Q: What surface does this nanobody cover on its target, holo-[acyl-carrier-protein] synthase from Veillonella?

The target sequence is: MKLGIDIIEIERIQKAIERNNAFIERVYTPTEVSYCKGKGKHQYESFAGLYAAKEAFLKALGTGMRYGSWQEIQIDHDELGAPYITISGVFKNIFEQAGYSDVQVSISHCQNIAMAQVILSK

The starting binder is: EVQLVESGGRLVRTGGSLRLSCAASGSISSIKNMGWFRQAPGKEREVVALINLRESATWHADFVKGRFTISRDNAKNTVYLQMNSLKPEDTAVYYCAARTRRSSSWYWGQGTQVTVSS

Predicted structure:
């Protein structure tokens, strides 16, 4: 079992999105963008939560963002709105070769901060 | 478009050493990552070693346990895999792979056969 956690200021993500057109395209999948923008005035909480979840996953895996891309780590939501992670690309290879079979994620935020926790298990 | 050409695969004895090379050509300025994968008969392709070209950071799979080392030649667009203490289990086709910053997909070479005999 490996744990990763990340905390980020929502305003930092909002400013990154507003400052750099390419930031959204580099970090988020089209599905994630659609999900976050569907939250309207609360969209930046969602963008920040997904960013924190990707960072938490990378901390748990131990690689950092060195060998793959942000879009290989997609945060999806089930019918009840609970988040789950879909892994592709080289991060999927590393995950499976390390013997992990399951990944769980939880995302939370308050007014100013988003946080995510990821657990990898064998 | 990126083209990759592997070389150096051959038959070696258990305990021996071998160095694989991969030369990249084409749109090479856009390459962010290179690496080595392998596939033994009847098995899925697996990642052996990776390098981030911008940071020169490297990653190696646990099953090579310090026996293999990925490196690059800064003057050429070439990555190497130094393989030491070879075991029969290392027998596979070894593929060079590259990923550009605009794609999550990998470009693949044709592969080079490594055979480790007892």
């Amino acid at each position: 079992m490996k744990l990763g956690i990340d905390i980020i200021e929502i305003e930092r993500i909002q400013k990154a999105i507003e400052r750099n057109n390419a930031f959204i395209e580099r970090v988020y999948t089209p599905t994630e963008v659609s999900y976050c923008k569907g939250k309207g005035k609360h969209q930046y909480e969602s963008f920040a939560g997904l960013y924190a979840a990707k960072e938490a996953f990378l901390k748990a895996l131990g690689t950092g963002m060195r060998y793959g891309s942000w879009q290989e780590i997609q945060i999806d939501h089930d019918e009840l709105g609970a988040p789950y992670i879909t892994i592709s690309g080289v991060f999927k290879n590393i995950f499976e070769q390390a013997g992990y079979s399951d990944v769980q994620v939880s995302i939370s935020h308050c007014q100013n901060i988003a946080m995510a926790q990821v657990i990898l298990s064998k | 478009e990126v083209q990759l050409v592997e070389s150096g695969g051959r038959l070696v004895r258990t305990g021996g050493s071998l160095r694989l090379s991969c030369a990249a050509s084409g749109s090479i300025s856009s390459i962010k990552n290179m690496g080595w994968f392998r596939q033994a008969p009847g098995k899925e392709r697996e990642v052996v070693a990776l390098i981030n070209l911008r940071e020169s950071a490297t990653w190696h799979a646990d099953f090579v346990k310090g026996r293999f080392t990925i490196s690059r030649d800064n003057a050429k667009n070439t990555v190497y895999l130094q393989m030491n203490s070879l075991k029969p289990e290392d027998t596979a086709v070894y593929y060079c792979a590259a990923r550009t910053r605009r794609s999550s997909s990998w470009y693949w070479g044709q592969g080079t056969q490594v055979t480790v005999s007892s």

A: It covers a target loop carrying R66, Y67, G68 and S69, and a helical patch carrying V90, N93, I94 and Q97. Numbering runs sequentially along each chain, with no antibody scheme. Every structure and outcome here is computed rather than measured, each effect resting on a model's assessment of the predicted interface.

Q: With the starting binder as the parent, how would R99->P + S104->N change the interaction?

A: It is predicted to weaken it. In the parent's CDR3, R99 lies against target G68 and S69 and hydrogen-bonds to the G68 backbone, while S104 only grazes target S69 and E72. The mutant cannot be placed reliably. Proline may distort the loop, but the effects of the two swaps cannot be separated.

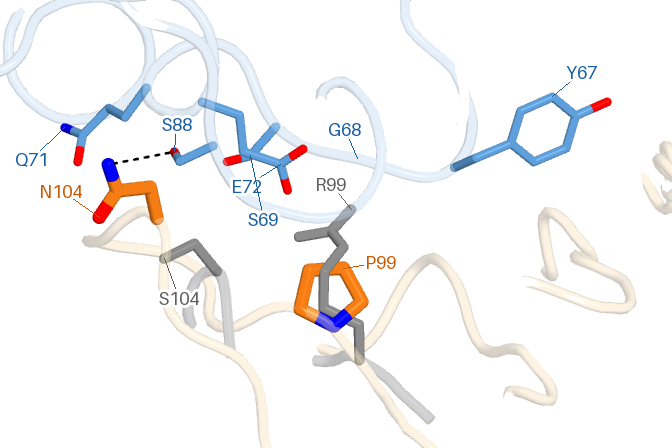
R99->P + S104->N near target G68, S69 and E72, with old side chains gray, new ones orange and target residues blue. Each close-up shows one of several predicted models, with close polar atoms joined by dashes; the text follows the consensus of the predictions, so the two can differ.

Q: Is the N33->Q mutant expected to keep, gain or lose binding?

A: It is expected to lose binding. Binder N33, in CDR1, rests against target Y67 and hydrogen-bonds to the backbone of target R66. Glutamine has the same amide one carbon farther out, which may overshoot, though its modelled position is too uncertain to tell.

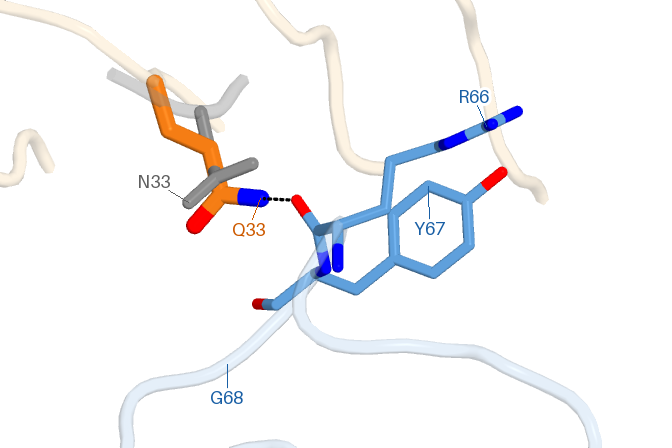
N33->Q beside target R66, Y67 and G68.

Q: What's the verdict on N33->S?

A: Unfavourable, with weaker predicted binding and no dependable bound arrangement. Serine can form hydrogen bonds, but it may be too short to reach the target backbone and cover Y67 as asparagine does.

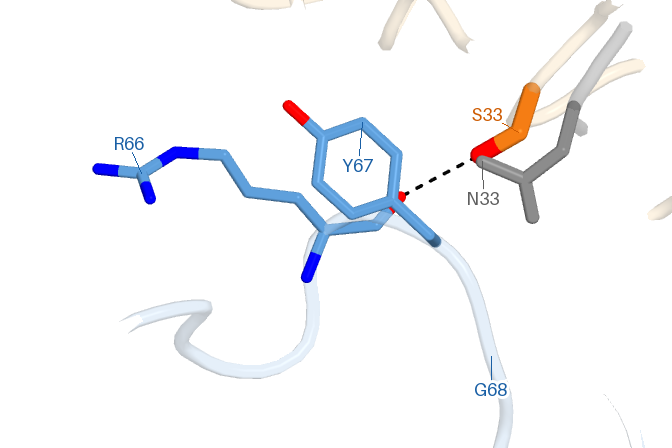
N33->S beside target R66, Y67 and G68.

Q: Does N33->Y bind more tightly or more loosely than the parent in the prediction?

A: More loosely, as modelled. A ring might in principle stack with target Y67, but no trustworthy geometry emerges. Tyrosine is plausibly too bulky for the spot where the small amide meets the loop.

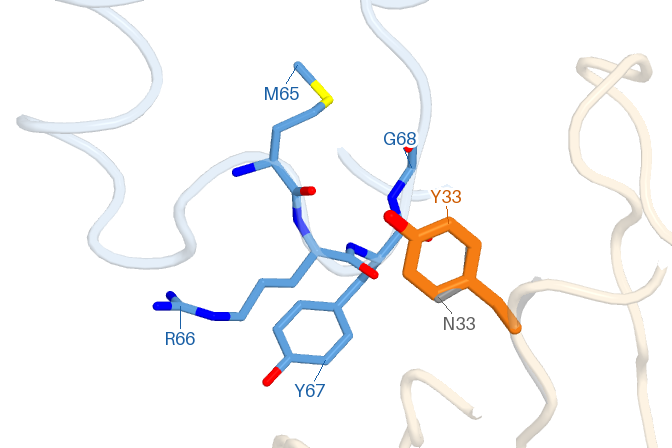
N33->Y laid onto the parent's pose, with target M65, R66, Y67 and G68.

Q: Is predicted binding diminished in the A57->F mutant?

A: Yes, it is predicted to fall. Binder A57, in CDR2, makes only glancing contact with target R66 and Y67. Phenylalanine offers more nonpolar surface, yet the mutant's placement is uncertain, so the contacts do not explain the loss.

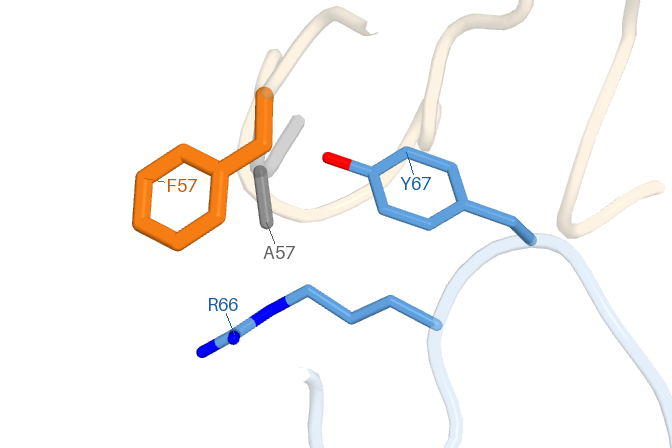
A57->F near target R66 and Y67.

Q: Is W59->Q a gain-of-affinity swap in the model?

A: No, it reduces predicted affinity. Binder W59, in CDR2, spans target Y67 and I94, linking the loop to the helical patch. The mutant has no reliable docking position; presumably a flexible polar side chain cannot replace that broad aromatic face.

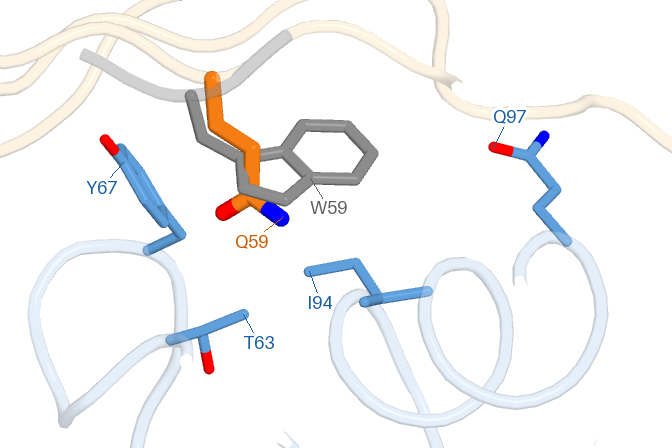
W59->Q among target Y67, I94 and Q97.

Q: How would L50->Y change the interaction?

A: It would weaken it, according to the prediction. Binder L50, also in CDR2, fits against target Y67 and V90. Where tyrosine would sit is unresolved, but its larger, rigid ring and polar tip may fit this nonpolar space poorly.

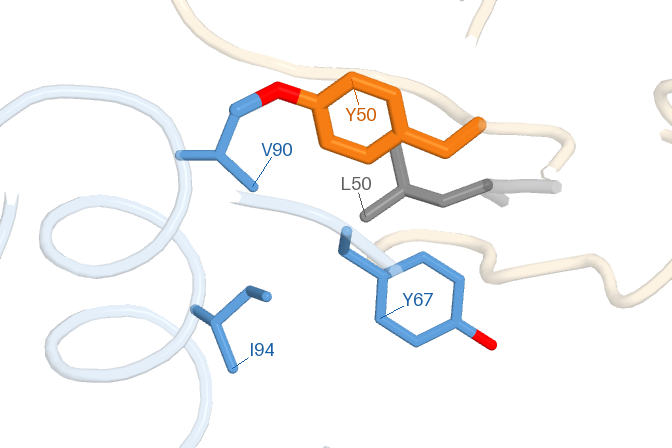
L50->Y among target Y67, V90 and I94.

Q: Should N33->F be expected to keep, gain or lose binding?

A: A loss is expected. Phenylalanine has no side-chain group to replace asparagine's hydrogen bond to the target R66 backbone, and it adds bulk. Either could matter, but the model settles on no convincing complex.

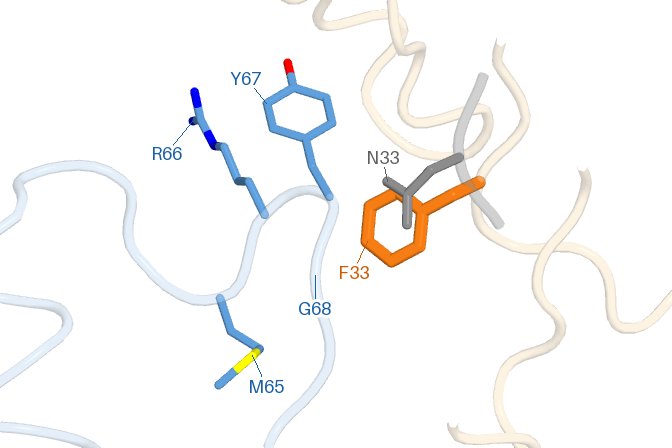
N33->F beside target M65, R66, Y67 and G68.

Q: What's the verdict on A57->G?

A: Unfavourable: computed binding weakens, and the binder's position becomes doubtful. Alanine hardly reaches target R66 and Y67, so lost contact explains little. Glycine might loosen CDR2, but that would not account for the loss with phenylalanine, and the cause remains open.

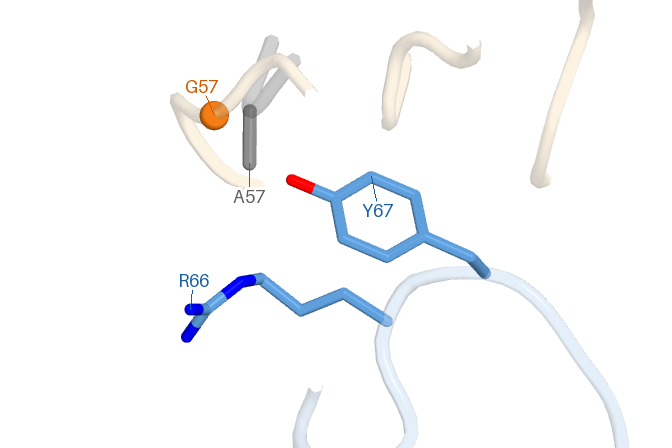
A57->G near target R66 and Y67.

Q: Is E55->D + A57->E predicted to bind more tightly or more loosely than the parent?

A: Neither; it is predicted to bind about as well, so the parent stays. In CDR2, the shorter D55 keeps the salt bridge to target R66 but gives up E55's packing against it, while E57 now leans on that arginine. Binder N52 loses its packing and hydrogen bond with R66, and binder N33 and R99 gain hydrogen bonds to the target Y67 backbone. These changes may roughly cancel.

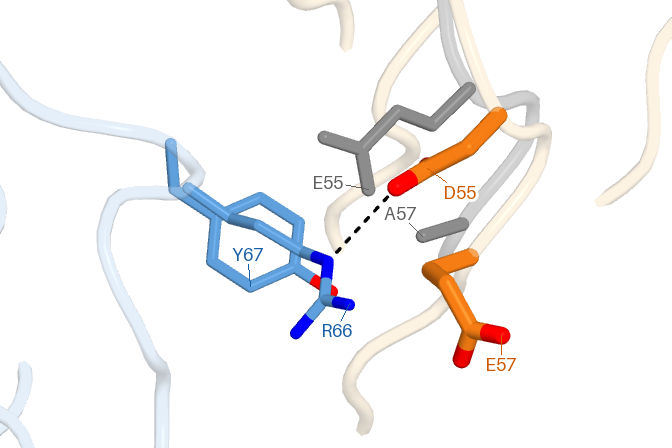
E55->D + A57->E near target R66 and Y67.

Q: Is predicted binding diminished in the R99->L mutant?

A: No, it is predicted to be greatly enhanced, and this mutant becomes the parent. Leucine still lies against target G68 and S69, without arginine's hydrogen bond to G68. Binder N33 gains a hydrogen bond to the target Y67 backbone, while binder N52 loses its bond to the R66 backbone. A compact, uncharged side chain may cover this stretch without the cost of burying a charge, and without the backbone restriction that proline imposes.

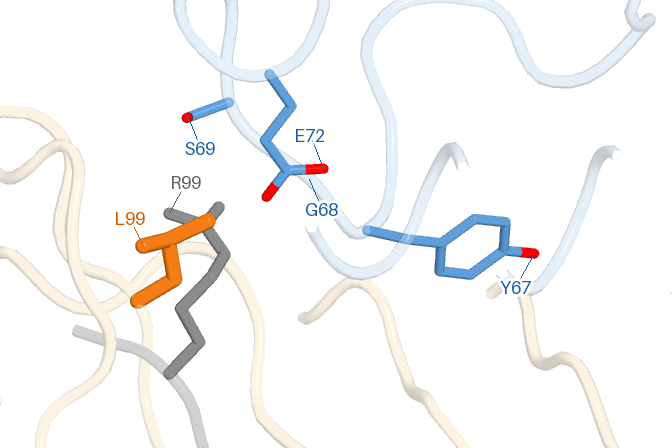
R99->L beside target Y67, G68, S69 and E72.

Q: On this L99 parent, does N33->V + A57->Y bring a gain in modelled affinity?

A: No, modelled affinity drops sharply. V33 still touches target Y67 but cannot hydrogen-bond to its backbone, while Y57 lies against target R66 and Y67, which alanine only brushes. Binder K32 and N52 gain bonds to the backbone of target G68 and R66 respectively, though N52 stops packing against R66. Losing the amide at 33 is a plausible cause, but Y57 may share the blame.

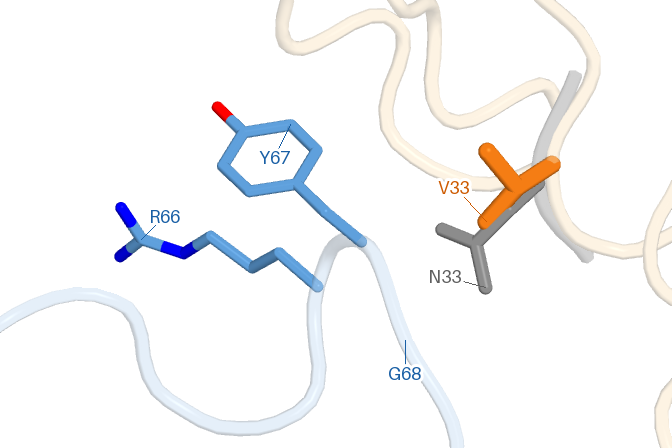
N33->V beside target R66, Y67 and G68.

Q: How would N33->L change the interaction?

A: It is predicted to weaken it greatly, leaving no credible bound arrangement. Leucine is close to asparagine in size and shape but cannot make its hydrogen bond to the target Y67 backbone. That suggests the position needs polar chemistry as well as fit.

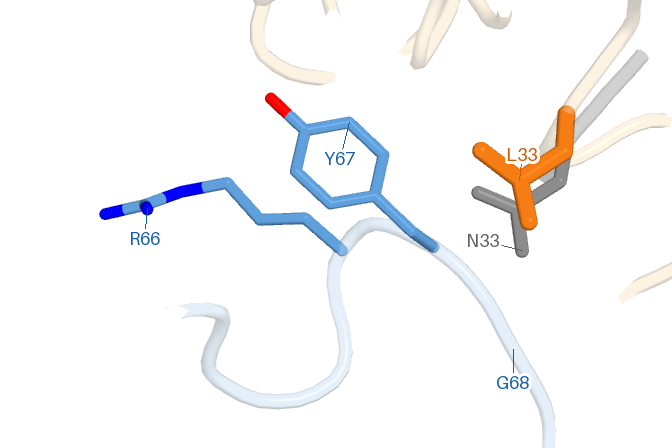
N33->L beside target R66, Y67 and G68.

Q: Is S104->P expected to keep, gain or lose binding?

A: It is expected to gain binding, and it joins L99 in the parent. Binder S104 at this stage rests against target Q71. Proline keeps that contact and adds a hydrogen bond from its backbone to target S69. Its ring restricts backbone rotation, so it may hold CDR3 in a shape that presents the carbonyl oxygen to the target.

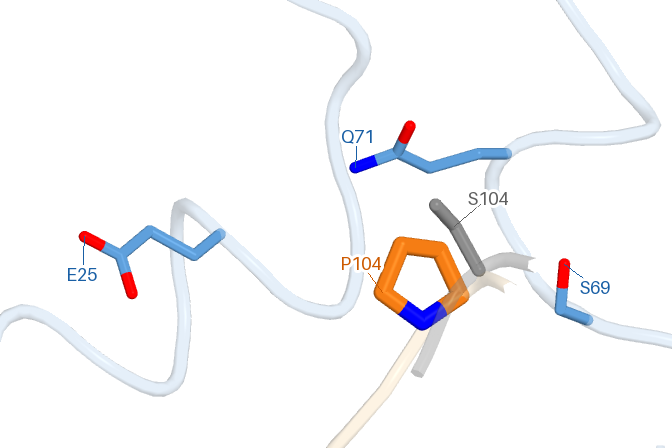
S104->P near target E25, S69 and Q71.

Q: What's the verdict on N33->A?

A: Unfavourable, with weaker computed binding. Alanine stays against target Y67 but loses the hydrogen bond to its backbone. Binder K32 picks up bonds to the backbone of target M65 and G68, and binder N52 to that of R66, but these apparently do not compensate.

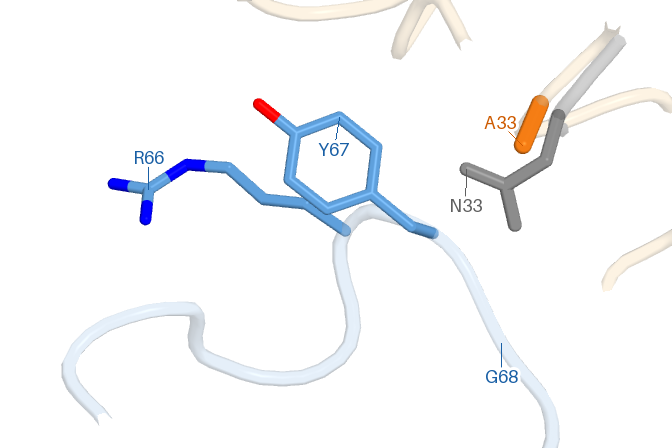
N33->A beside target R66, Y67 and G68.

Q: Does L50->I + I51->T bind more tightly or more loosely than the parent in the model?

A: More loosely, as predicted. I50 meets target Y67 and V90 just as leucine does, while T51 loses I51's faint touch on Y67. Binder A57 gains contact with Y67 and binder W106 a hydrogen bond to target E72, but binder N52 no longer packs against target R66. These shifts offer no clear explanation, and neither swap can be singled out.

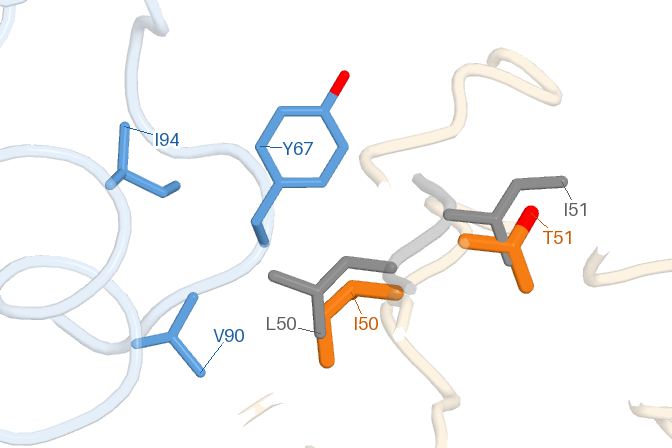
L50->I + I51->T near target Y67, V90 and I94.

Q: Is predicted binding diminished with W59->Y + P104->N?

A: Yes, the prediction is for diminished binding. In this parent W59 covers target Y67, N93, I94 and Q97; tyrosine covers only Y67 and I94, though it hydrogen-bonds to Q97. N104 keeps the contact with target Q71 but loses proline's backbone bond to S69.

In the binder framework, H60 and D62 lose their backbone bonds to target Q97, while V47 gains backbone bonds to N93 and Q97. Binder L50 also comes away from target V90. Both parts of the site are disturbed, so either swap could be responsible.

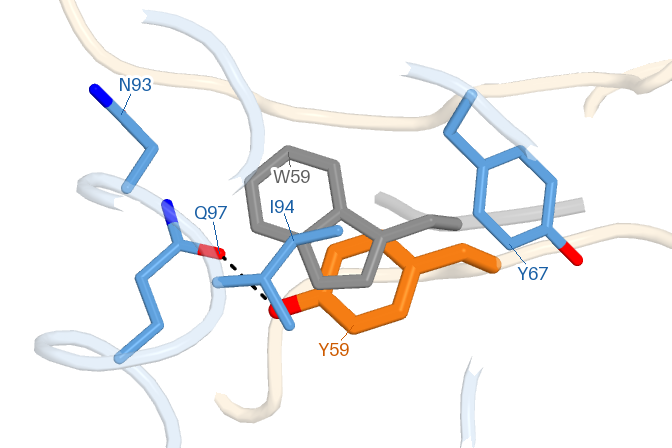
W59->Y among target Y67, N93, I94 and Q97.

Q: Does E55->D + R101->N count as a gain in predicted affinity?

A: Yes, predicted affinity improves, and both swaps pass into the parent. D55 keeps the salt bridge to target R66 without glutamate's packing. In CDR3, N101 only skims target R26, as R101 does. Removing a positive charge near that arginine may ease repulsion, although binder R54 now brings its own positive charge close to target R66. Neither swap appears alone, and the contacts do not settle which helps.

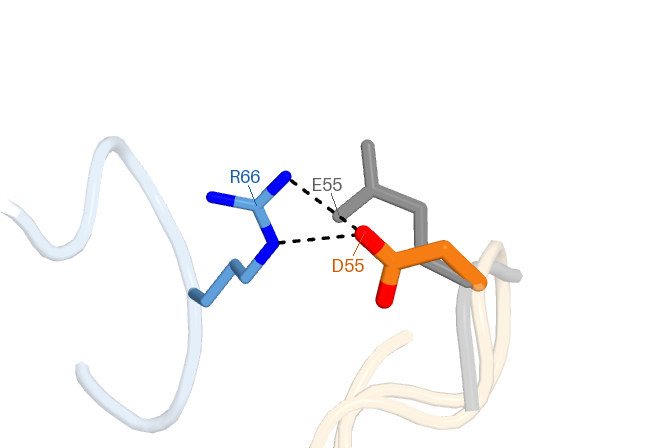
E55->D beside target R66.

Q: How would N33->A change the interaction on this new parent?

A: It would weaken it, the model predicts, so N33 stays. As before, alanine touches target Y67 without the hydrogen bond, and binder K32 gains bonds to the backbone of target M65 and G68. The close approach of binder R54 to target R66 also disappears, yet even that seems not to repay the loss of the amide.

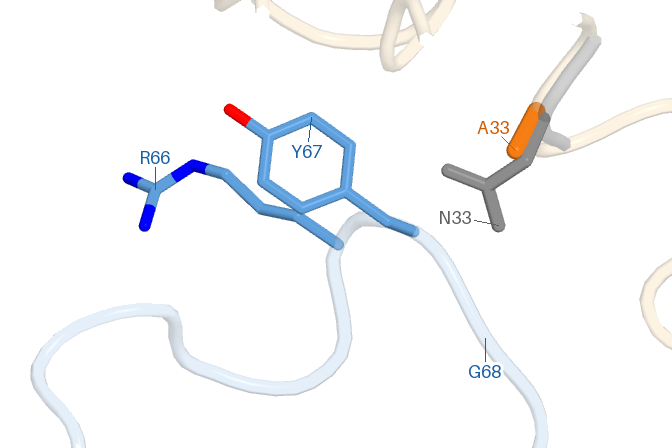
N33->A beside target R66, Y67 and G68.

Q: Which design comes out best overall?

A: The one carrying E55->D + R99->L + R101->N + S104->P. It is predicted to bind far better than the starting binder, and its interface is modelled with confidence.

Its sequence is: EVQLVESGGRLVRTGGSLRLSCAASGSISSIKNMGWFRQAPGKEREVVALINLRDSATWHADFVKGRFTISRDNAKNTVYLQMNSLKPEDTAVYYCAALTNRSPSWYWGQGTQVTVSS

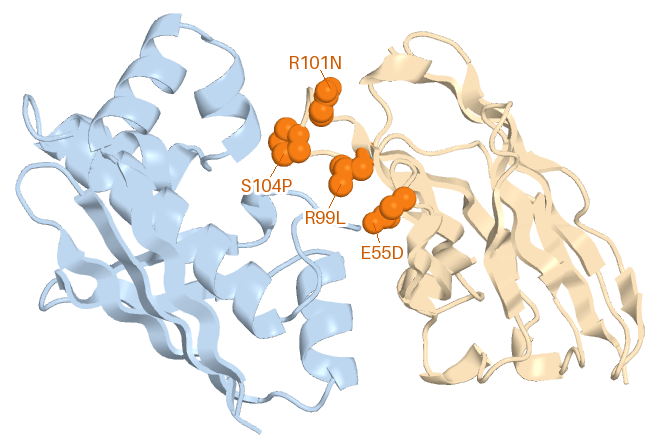
The whole final complex, with the target pale blue, the binder pale orange and side chains that differ from the start as orange spheres.

Q: What does this target want from a binder?

A: The predictions favour a binder built around target Y67. Binder N33 lies against it and hydrogen-bonds to its backbone, and shorter, longer, aliphatic and aromatic replacements all fare worse. Binder T58 adds a bond from its own backbone, while leucine at 50 and tryptophan at 59 supply nonpolar surface joining Y67 to target V90 and I94. Binder F37, V47, H60, D62 and W106 also meet the helical patch, though no swap tests them.

In CDR3, the predictions favour leucine at 99 over target G68 and S69, the largest single gain, and proline at 104 beside target Q71. An acidic side chain at binder position 55 pairs with target R66, and aspartate there is favoured together with a neutral asparagine at 101.

They argue against replacing N33, putting tyrosine at 50 or glutamine at 59, and placing phenylalanine or glycine at 57. They also caution against judging a design by added contacts, since several mutants gain hydrogen bonds and still lose predicted binding.